# Nanobody variants against a phage tail assembly protein

The target is a phage tail assembly protein from Burkholderiaceae.

Target sequence: MDSNVDSNVASDATDRVDSVTIRLNYPATFDGVVRDTLTLRRPKVRDMRAAQKIAPGDEEGQELAIFAALAGVSPNDLEGMDLGDYHRVQDAYFRLTSAGKNQPENAQGAGKAAA

Starting nanobody, numbered sequentially rather than by an antibody scheme: QVQLVESGGGLVQAGGSLRLSCAASGLTFSNYVTAWFRRAPGKEREFVAAIGGYGHHAYYADSVKGRFTISRDHAKNTVSLQMNSLRPEDTAVYYCAAVKLIDITNPYSPEGRDYWGQGTRVTVSA

Modelled complex:
Amino acid sequence: MDSNVDSNVASDATDRVDSVTIRLNYPATFDGVVRDTLTLRRPKVRDMRAAQKIAPGDEEGQELAIFAALAGVSPNDLEGMDLGDYHRVQDAYFRLTSAGKNQPENAQGAGKAAA
Amino acid sequence: QVQLVESGGGLVQAGGSLRLSCAASGLTFSNYVTAWFRRAPGKEREFVAAIGGYGHHAYYADSVKGRFTISRDHAKNTVSLQMNSLRPEDTAVYYCAAVKLIDITNPYSPEGRDYWGQGTRVTVSA
Repeated sequence: MDSNVDSNVASDATDRVDSVTIRLNYPATFDGVVRDTLTLRRPKVRDMRAAQKIAPGDEEGQELAIFAALAGVSPNDLEGMDLGDYHRVQDAYFRLTSAGKNQPENAQGAGKAAA
Repeated sequence: QVQLVESGGGLVQAGGSLRLSCAASGLTFSNYVTAWFRRAPGKEREFVAAIGGYGHHAYYADSVKGRFTISRDHAKNTVSLQMNSLRPEDTAVYYCAAVKLIDITNPYSPEGRDYWGQGTRVTVSA
């Protein structure tokens, strides 16, 4: 499988990103199986609603619940990850949620386009 | 309790450089997307740059690509904007803004940001 190595991907394309695969520096156990990758799908409204129910008022718990849902693993298993690998999951989430968004033209042009 | 404080603004000649800094108290940037927006006199806020929690991915307005670099310092809990090759049209008040990572839906939009700084003024003379 092709890893998400930045140097080998056409970085200037405005392609949609449907999923992101993270190669773990420190393999971890998910559902009893040692894995060295995680793949996150794009978040949906349902994922946000579920996380708010699971961890009301707990920002870090909501983040764990969402990442677990996107990766198809349990939140408890994510807690067993290396902290540095967890931070790489956070960056992957940012890329997923930012993919496919078009920036408006700069402020000088944005108002004209909306007119 | 949450405060974002911008610094580093000032008066500079066209072609010059400035470095802005955004320091946070009451939040840790690692769980936040942090962005710079600017407002020129008589204009709406416009997007400048954004960076995710651990800084692997950044987004830039087309008007600043190649000239501005957003970065973060996890130890100091700060986000910086290095502005090179400044032009008079970069004149604006620059604002730091943050939103929880899981709540981000559009990195370019000023809507939905949880926290804003008070702004730092940048004036670029011709």

All structures and effects on binding described here come from computer modelling, not from measurement.

## CDR2 positions 56 and 57, and the end of CDR3

Step 1 mutates the binder's His56 to Asp, and the modelled interaction gets stronger. The histidine lies against target Asp91 and hydrogen-bonds to it, whereas the aspartate only grazes target Asp2 and Asp91. The pose shifts: binder His57 gains hydrogen bonds to target Asp91 and Arg95, and binder Tyr108 gains one to the backbone of target Ser98, though some other contacts lapse. The benefit probably comes from this rearrangement. The variant becomes the incumbent, the best design so far and the basis for further mutations.

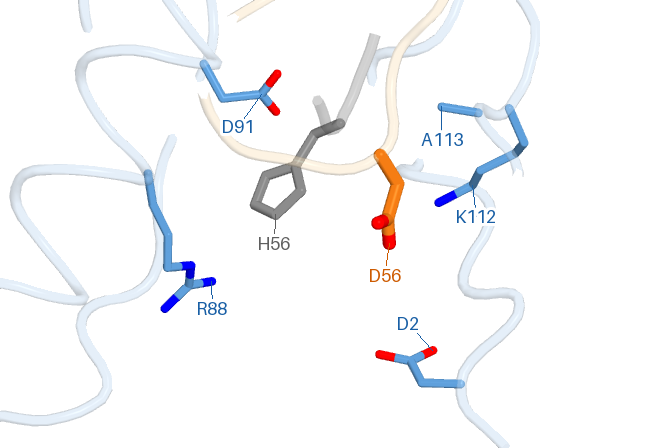
His56 to Asp, with the old side chain in gray, the new one in orange, and target residues including Asp2, Arg88 and Asp91 in blue. Each close-up shows one of several predicted models, with close polar atoms joined by dashes; a bond that most other predictions lack is treated as absent in the text.

Step 2, Arg113 to Tyr in CDR3, is predicted to impair binding. Neither side chain has a lasting contact with the target. The pose nevertheless moves, and binder His57 trades its hydrogen bonds to target Asp91 and Arg95 for simple packing against Asp91, which suggests an indirect cost. The incumbent stays.

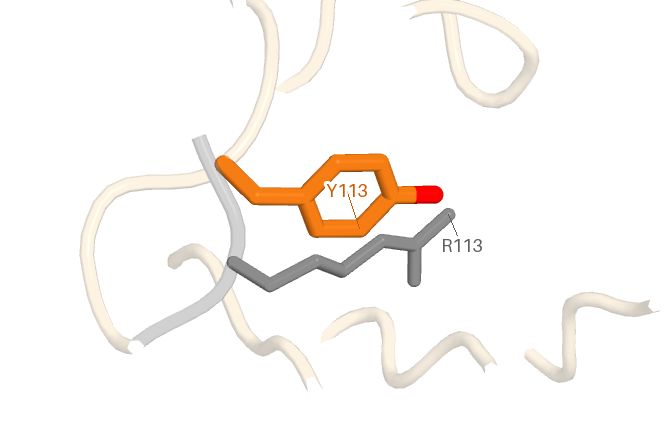
Arg113 to Tyr, with no target residue near enough to draw.

Step 3 changes His57 to Tyr, and the predicted effect is strongly negative. In the incumbent, this histidine bonds to both target Asp91 and Arg95. The variant cannot be placed reliably on the target, so there are no new contacts to explain the drop, and the mutation is discarded.

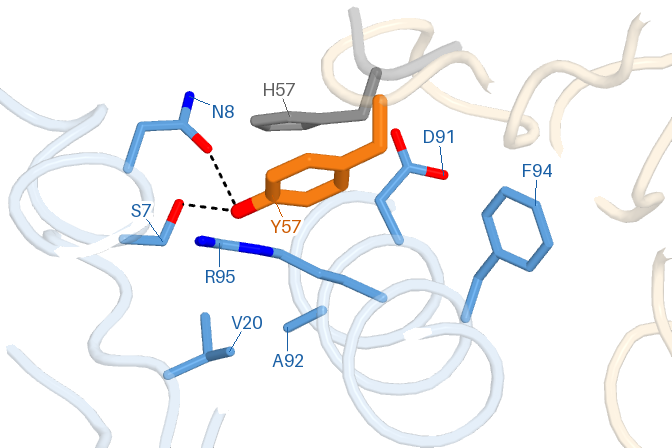
His57 to Tyr, with target residues including Asp91, Phe94 and Arg95.

## CDR2 along the target helix bearing Asp91 and Phe94

In step 4, Gly55 to Lys makes the modelled interaction much weaker. The glycine only brushes target Asp91. A lysine might seem a good partner for that acid, but the variant has no dependable pose. The loop may need glycine's small size or backbone freedom, and Gly55 stays.

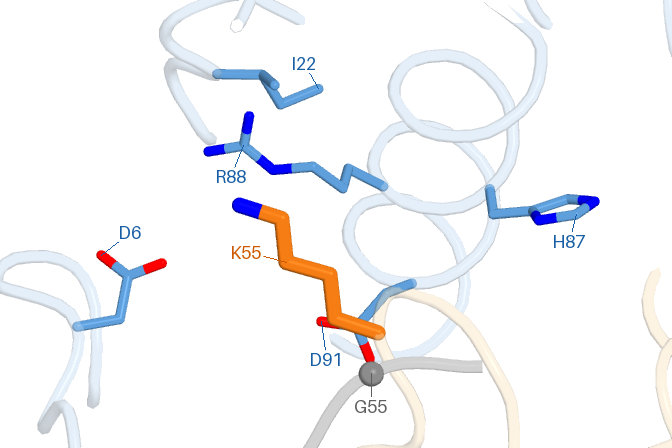
Gly55 to Lys, with the variant laid onto the earlier design's pose near target His87, Arg88 and Asp91.

Step 5 mutates Tyr59 to Arg, with a negative predicted effect. The tyrosine rests on target Phe94 and Ser98. In a different pose, the arginine hydrogen-bonds to Ser98 and forms a salt bridge with target Asp15, but leaves Phe94. The new polar contacts apparently do not repay the lost aromatic packing, and the incumbent is unchanged.

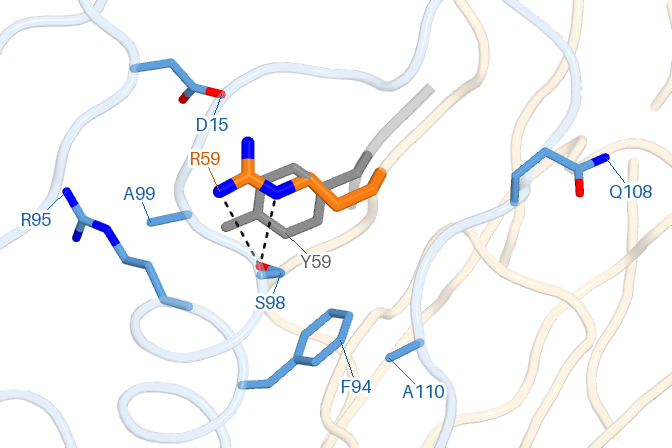
Tyr59 to Arg, with target residues including Asp15, Phe94 and Ser98.

Step 6, Gly52 to Arg, is predicted to impair binding severely. The glycine sits at the edge of target Phe94, and with arginine there, no trustworthy pose emerges. A long, charged side chain plausibly has no room beside this hydrophobic ring. Gly52 is retained.

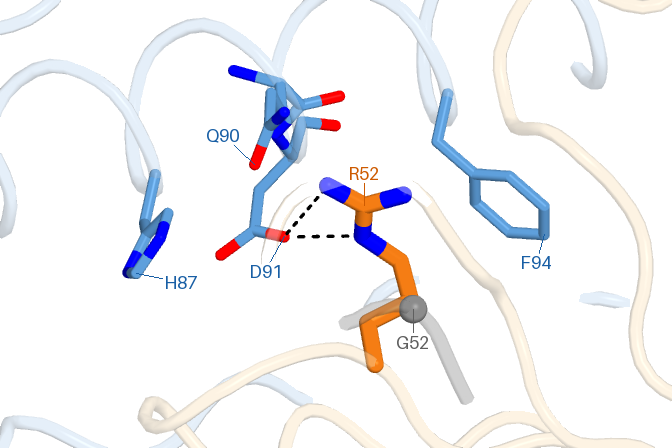
Gly52 to Arg, with target His87, Gln90, Asp91 and Phe94.

Step 7 combines Ile51 to Gly, Asp56 to Tyr and, in CDR3, Pro107 to Tyr; the modelled interaction gets far weaker. Beforehand, Ile51 grazes target Phe94, Asp56 grazes target Asp2 and Asp91, and Pro107 lies against target Ser98. Afterwards the binder's placement is uncertain. Losing the isoleucine's bulk or the proline's rigidity could unsettle the loops, but no single mutation can be blamed. None is kept.

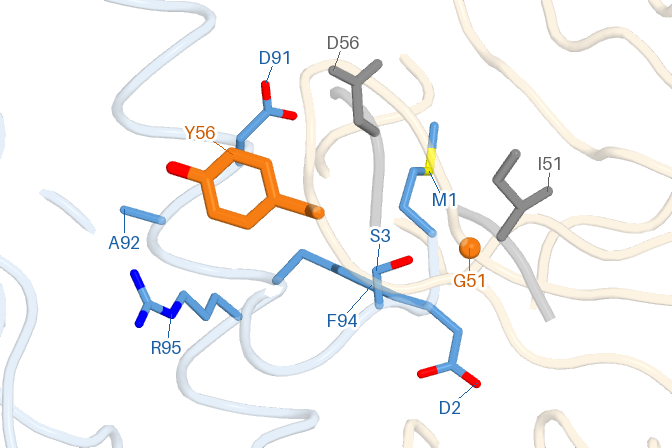
Asp56 to Tyr and Ile51 to Gly, with target residues including Asp2, Asp91 and Phe94.

## Position 57 and the base of CDR3

Step 8 brings together His57 to Ile, Gly112 to Ser and Arg113 to Tyr, and the predicted effect is positive. Isoleucine cannot make the histidine's side-chain hydrogen bonds, but it nestles against target Asp91, Phe94 and Arg95. Binder positions 112 and 113 have no stable target contact before or after.

As the pose shifts, the backbones of binder Tyr54 and Gly55 take over hydrogen bonding to target Asp91. Target Glu59 gains a hydrogen bond from binder Tyr32 and loses a salt bridge with binder Lys100, while binder Tyr108 gives up its bond to target Ser98. This step alone cannot divide the credit. All three mutations enter the incumbent.

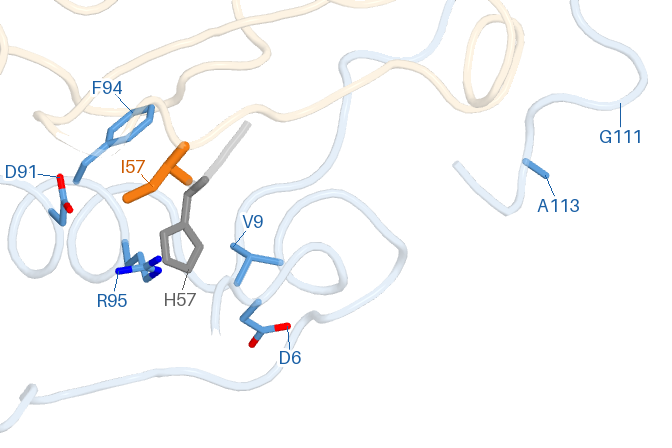
His57 to Ile, with target residues including Asp91, Phe94 and Arg95.

Step 9 reverts Ile57 to His, which is predicted to impair binding greatly. The histidine retains packing with target Phe94 but not with Asp91 or Arg95, and binder Ile104 comes away from Phe94. Because Ser112 and Tyr113 remain, the comparison isolates position 57: in this background, isoleucine matters. Its branched, nonpolar shape probably suits the surface formed by Phe94 and the carbon atoms of the two charged neighbours. The incumbent keeps Ile57.

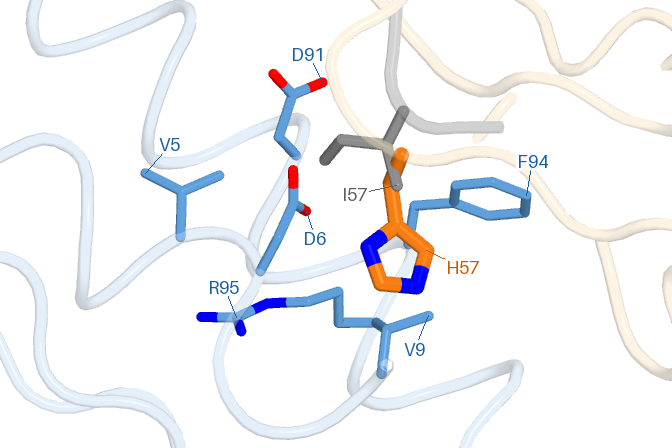
Ile57 to His, shown among target residues including Asp91, Phe94 and Arg95.

## CDR3 and the target loop from Lys101 to Pro104

With Tyr108 to Asp in step 10, the modelled interaction weakens. The tyrosine spreads across target Lys101, Asn102, Gln103 and Pro104, while the short aspartate scarcely reaches Asn102. The pose shifts, and binder Asn106 also loses its packing against target Lys101. The aspartate forms no salt bridge with that lysine, so a broad surface seems more useful here than a negative charge. Tyr108 stays.

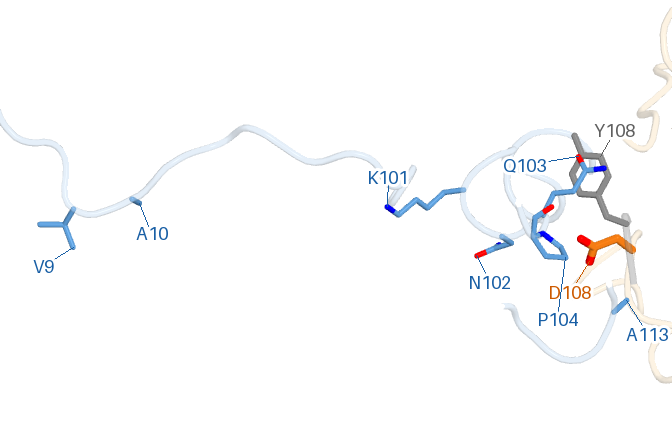
Tyr108 to Asp, with target residues including Lys101, Asn102, Gln103 and Pro104.

Step 11 mutates the binder's Asn106 to Gly, and the predicted effect is negative. The asparagine leans on target Lys101; glycine makes only a glancing contact with target Thr97. Binder Lys100 regains its salt bridge with target Glu59, but binder Tyr32, Tyr60 and Ile104 lose contacts with target Glu59, Gln103 and Phe94, respectively. Removing the side chain may both cost packing and loosen CDR3. The mutation is dropped.

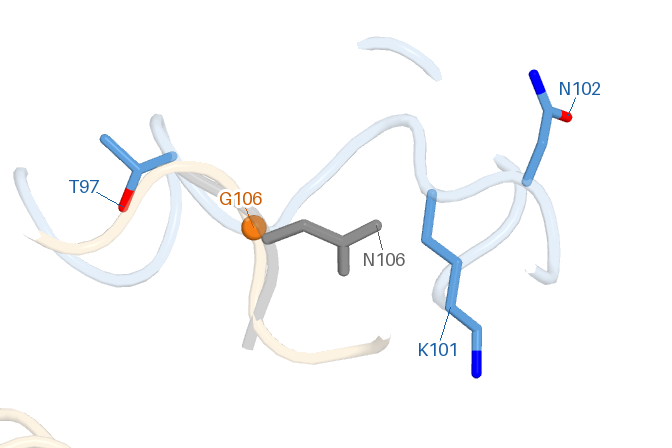
Asn106 to Gly, with target Thr97, Lys101 and Asn102.

## The target helices around Glu63 and Tyr93

Step 12, Asn31 to Ile in CDR1, is predicted to improve binding. The asparagine only skims target Glu60, Glu63 and Gln90, whereas isoleucine settles against Glu59, Glu60 and Glu63, with no contact changes elsewhere. A nonpolar residue among acids may look odd, but each glutamate has two methylene groups before its charged tip. Better packing against these is a likely source of the gain. Ile31 joins the incumbent.

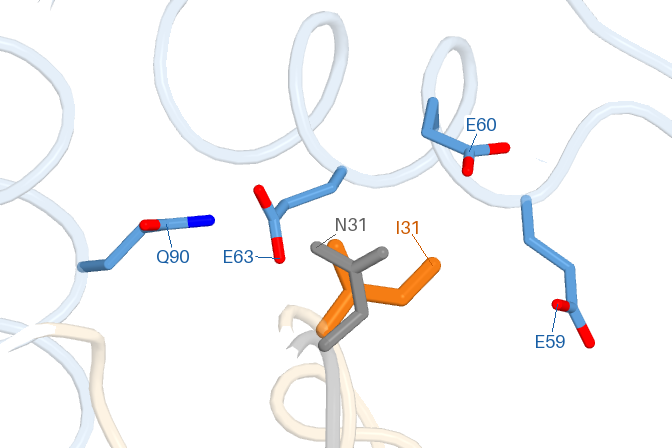
Asn31 to Ile, with target Glu59, Glu60, Glu63 and Gln90.

Step 13 applies Gly53 to Ala, Tyr59 to Val and Ile102 to Val, and the modelled interaction gets weaker. Position 53 remains marginal to the interface. Val59 loses the tyrosine's contacts with target Phe94 and Ser98. Val102 keeps the backbone hydrogen bond to target Tyr93 and packs against that residue, but no longer reaches target Gln62. In the shifted pose, target Asp91 loses its bond to binder Gly55 and lies close to the like charge of binder Asp56. Any of these changes could contribute, although the loss at position 59 echoes step 5. The incumbent stands.

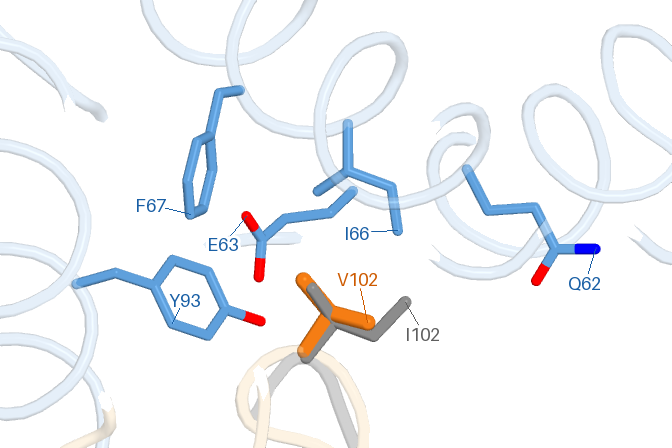
Ile102 to Val, with target Gln62, Glu63, Ile66, Phe67 and Tyr93.

In step 14, Leu101 to Ile has a negative predicted effect. Leucine fits against target Gln90, Tyr93 and Phe94; its isomer, which branches nearer the backbone, misses Phe94. The pose moves, breaking the hydrogen bonds from binder Tyr54 and Gly55 to target Asp91 and from binder Lys100 to target Gln62. Binder Asp56 again approaches Asp91, and a new backbone bond from binder Ser30 to target Gln90 apparently fails to compensate. Shape seems to count here as well as hydrophobicity, and Leu101 is retained.

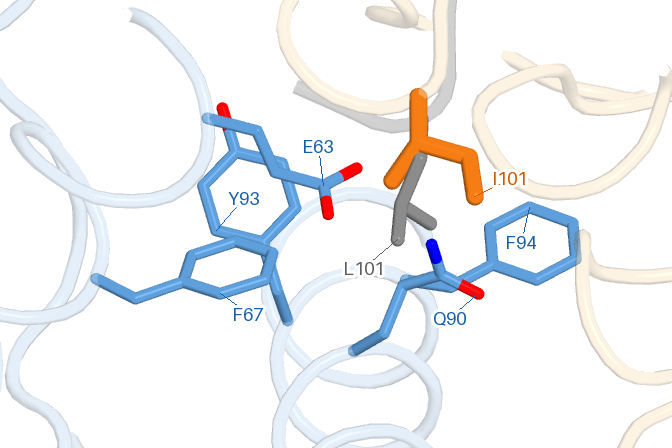
Leu101 to Ile, with target residues including Gln90, Tyr93 and Phe94.

Step 15 combines Ile57 to Tyr, Ile102 to Val and Tyr108 to Asn, which together are predicted to impair binding. Tyr57 keeps the isoleucine's packing partners, reaches target Asn106 and hydrogen-bonds to target Arg95, so tyrosine can fit here, at least in this background. Val102 again exchanges packing against target Gln62 for Tyr93. Asn108 hardly meets target Asn102, where the tyrosine covers Lys101 to Gln103. The pose shifts, giving CDR2 new contacts with that target loop while binder Tyr60 and Asn106 lose theirs. The loss at position 108 resembles step 10, but its share is not isolated. None of the three is carried forward.

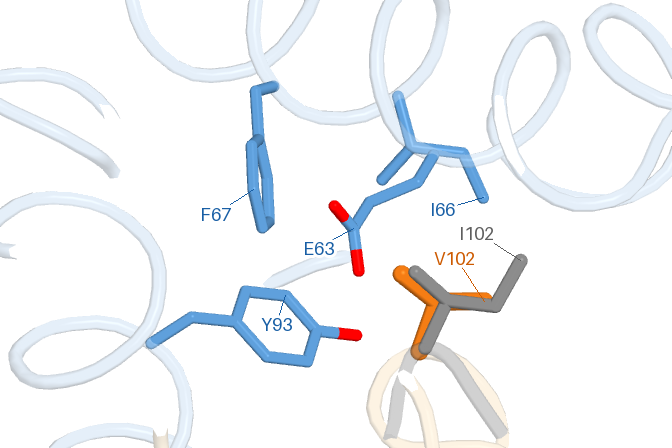
Ile102 to Val, with the old binder laid onto the new pose beside target Glu63, Ile66, Phe67 and Tyr93.

## The interface as a whole

The best design of the series is the incumbent from step 12, which is predicted to bind far more strongly than the start and has a confidently modelled interface. It carries Asn31 to Ile, His56 to Asp, His57 to Ile, Gly112 to Ser and Arg113 to Tyr.

Final sequence: QVQLVESGGGLVQAGGSLRLSCAASGLTFSIYVTAWFRRAPGKEREFVAAIGGYGDIAYYADSVKGRFTISRDHAKNTVSLQMNSLRPEDTAVYYCAAVKLIDITNPYSPESYDYWGQGTRVTVSA

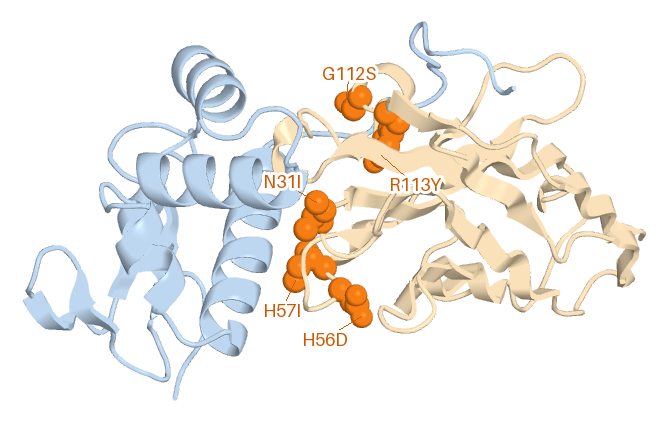
The whole final complex, with the target in pale blue, the binder in pale orange and the side chains that differ from the start as orange spheres.

The predictions favor a binder that surrounds target Phe94 with nonpolar and aromatic side chains: Val33, Ile57, Tyr59, Leu101 and Pro107. Nearby, target Asp91 takes hydrogen bonds from the binder's backbone at Tyr54 and Gly55. On the helix around target Glu63, binder Ile31 and Ile102 supply packing, while Tyr32 and Lys100 add hydrogen bonds. Along the target loop from Lys101 to Gln103, the predictions favor keeping binder Asn106 and the broad ring of Tyr108.

They disfavor long, charged replacements for binder Gly52 and Gly55, arginine at position 59, small side chains at 106 and 108, and altered branching at 101. Poses that bring binder Asp56 close to target Asp91 also deserve caution. Although this target surface is rich in charges, the computed results favor preserving close packing over trading it for a new salt bridge.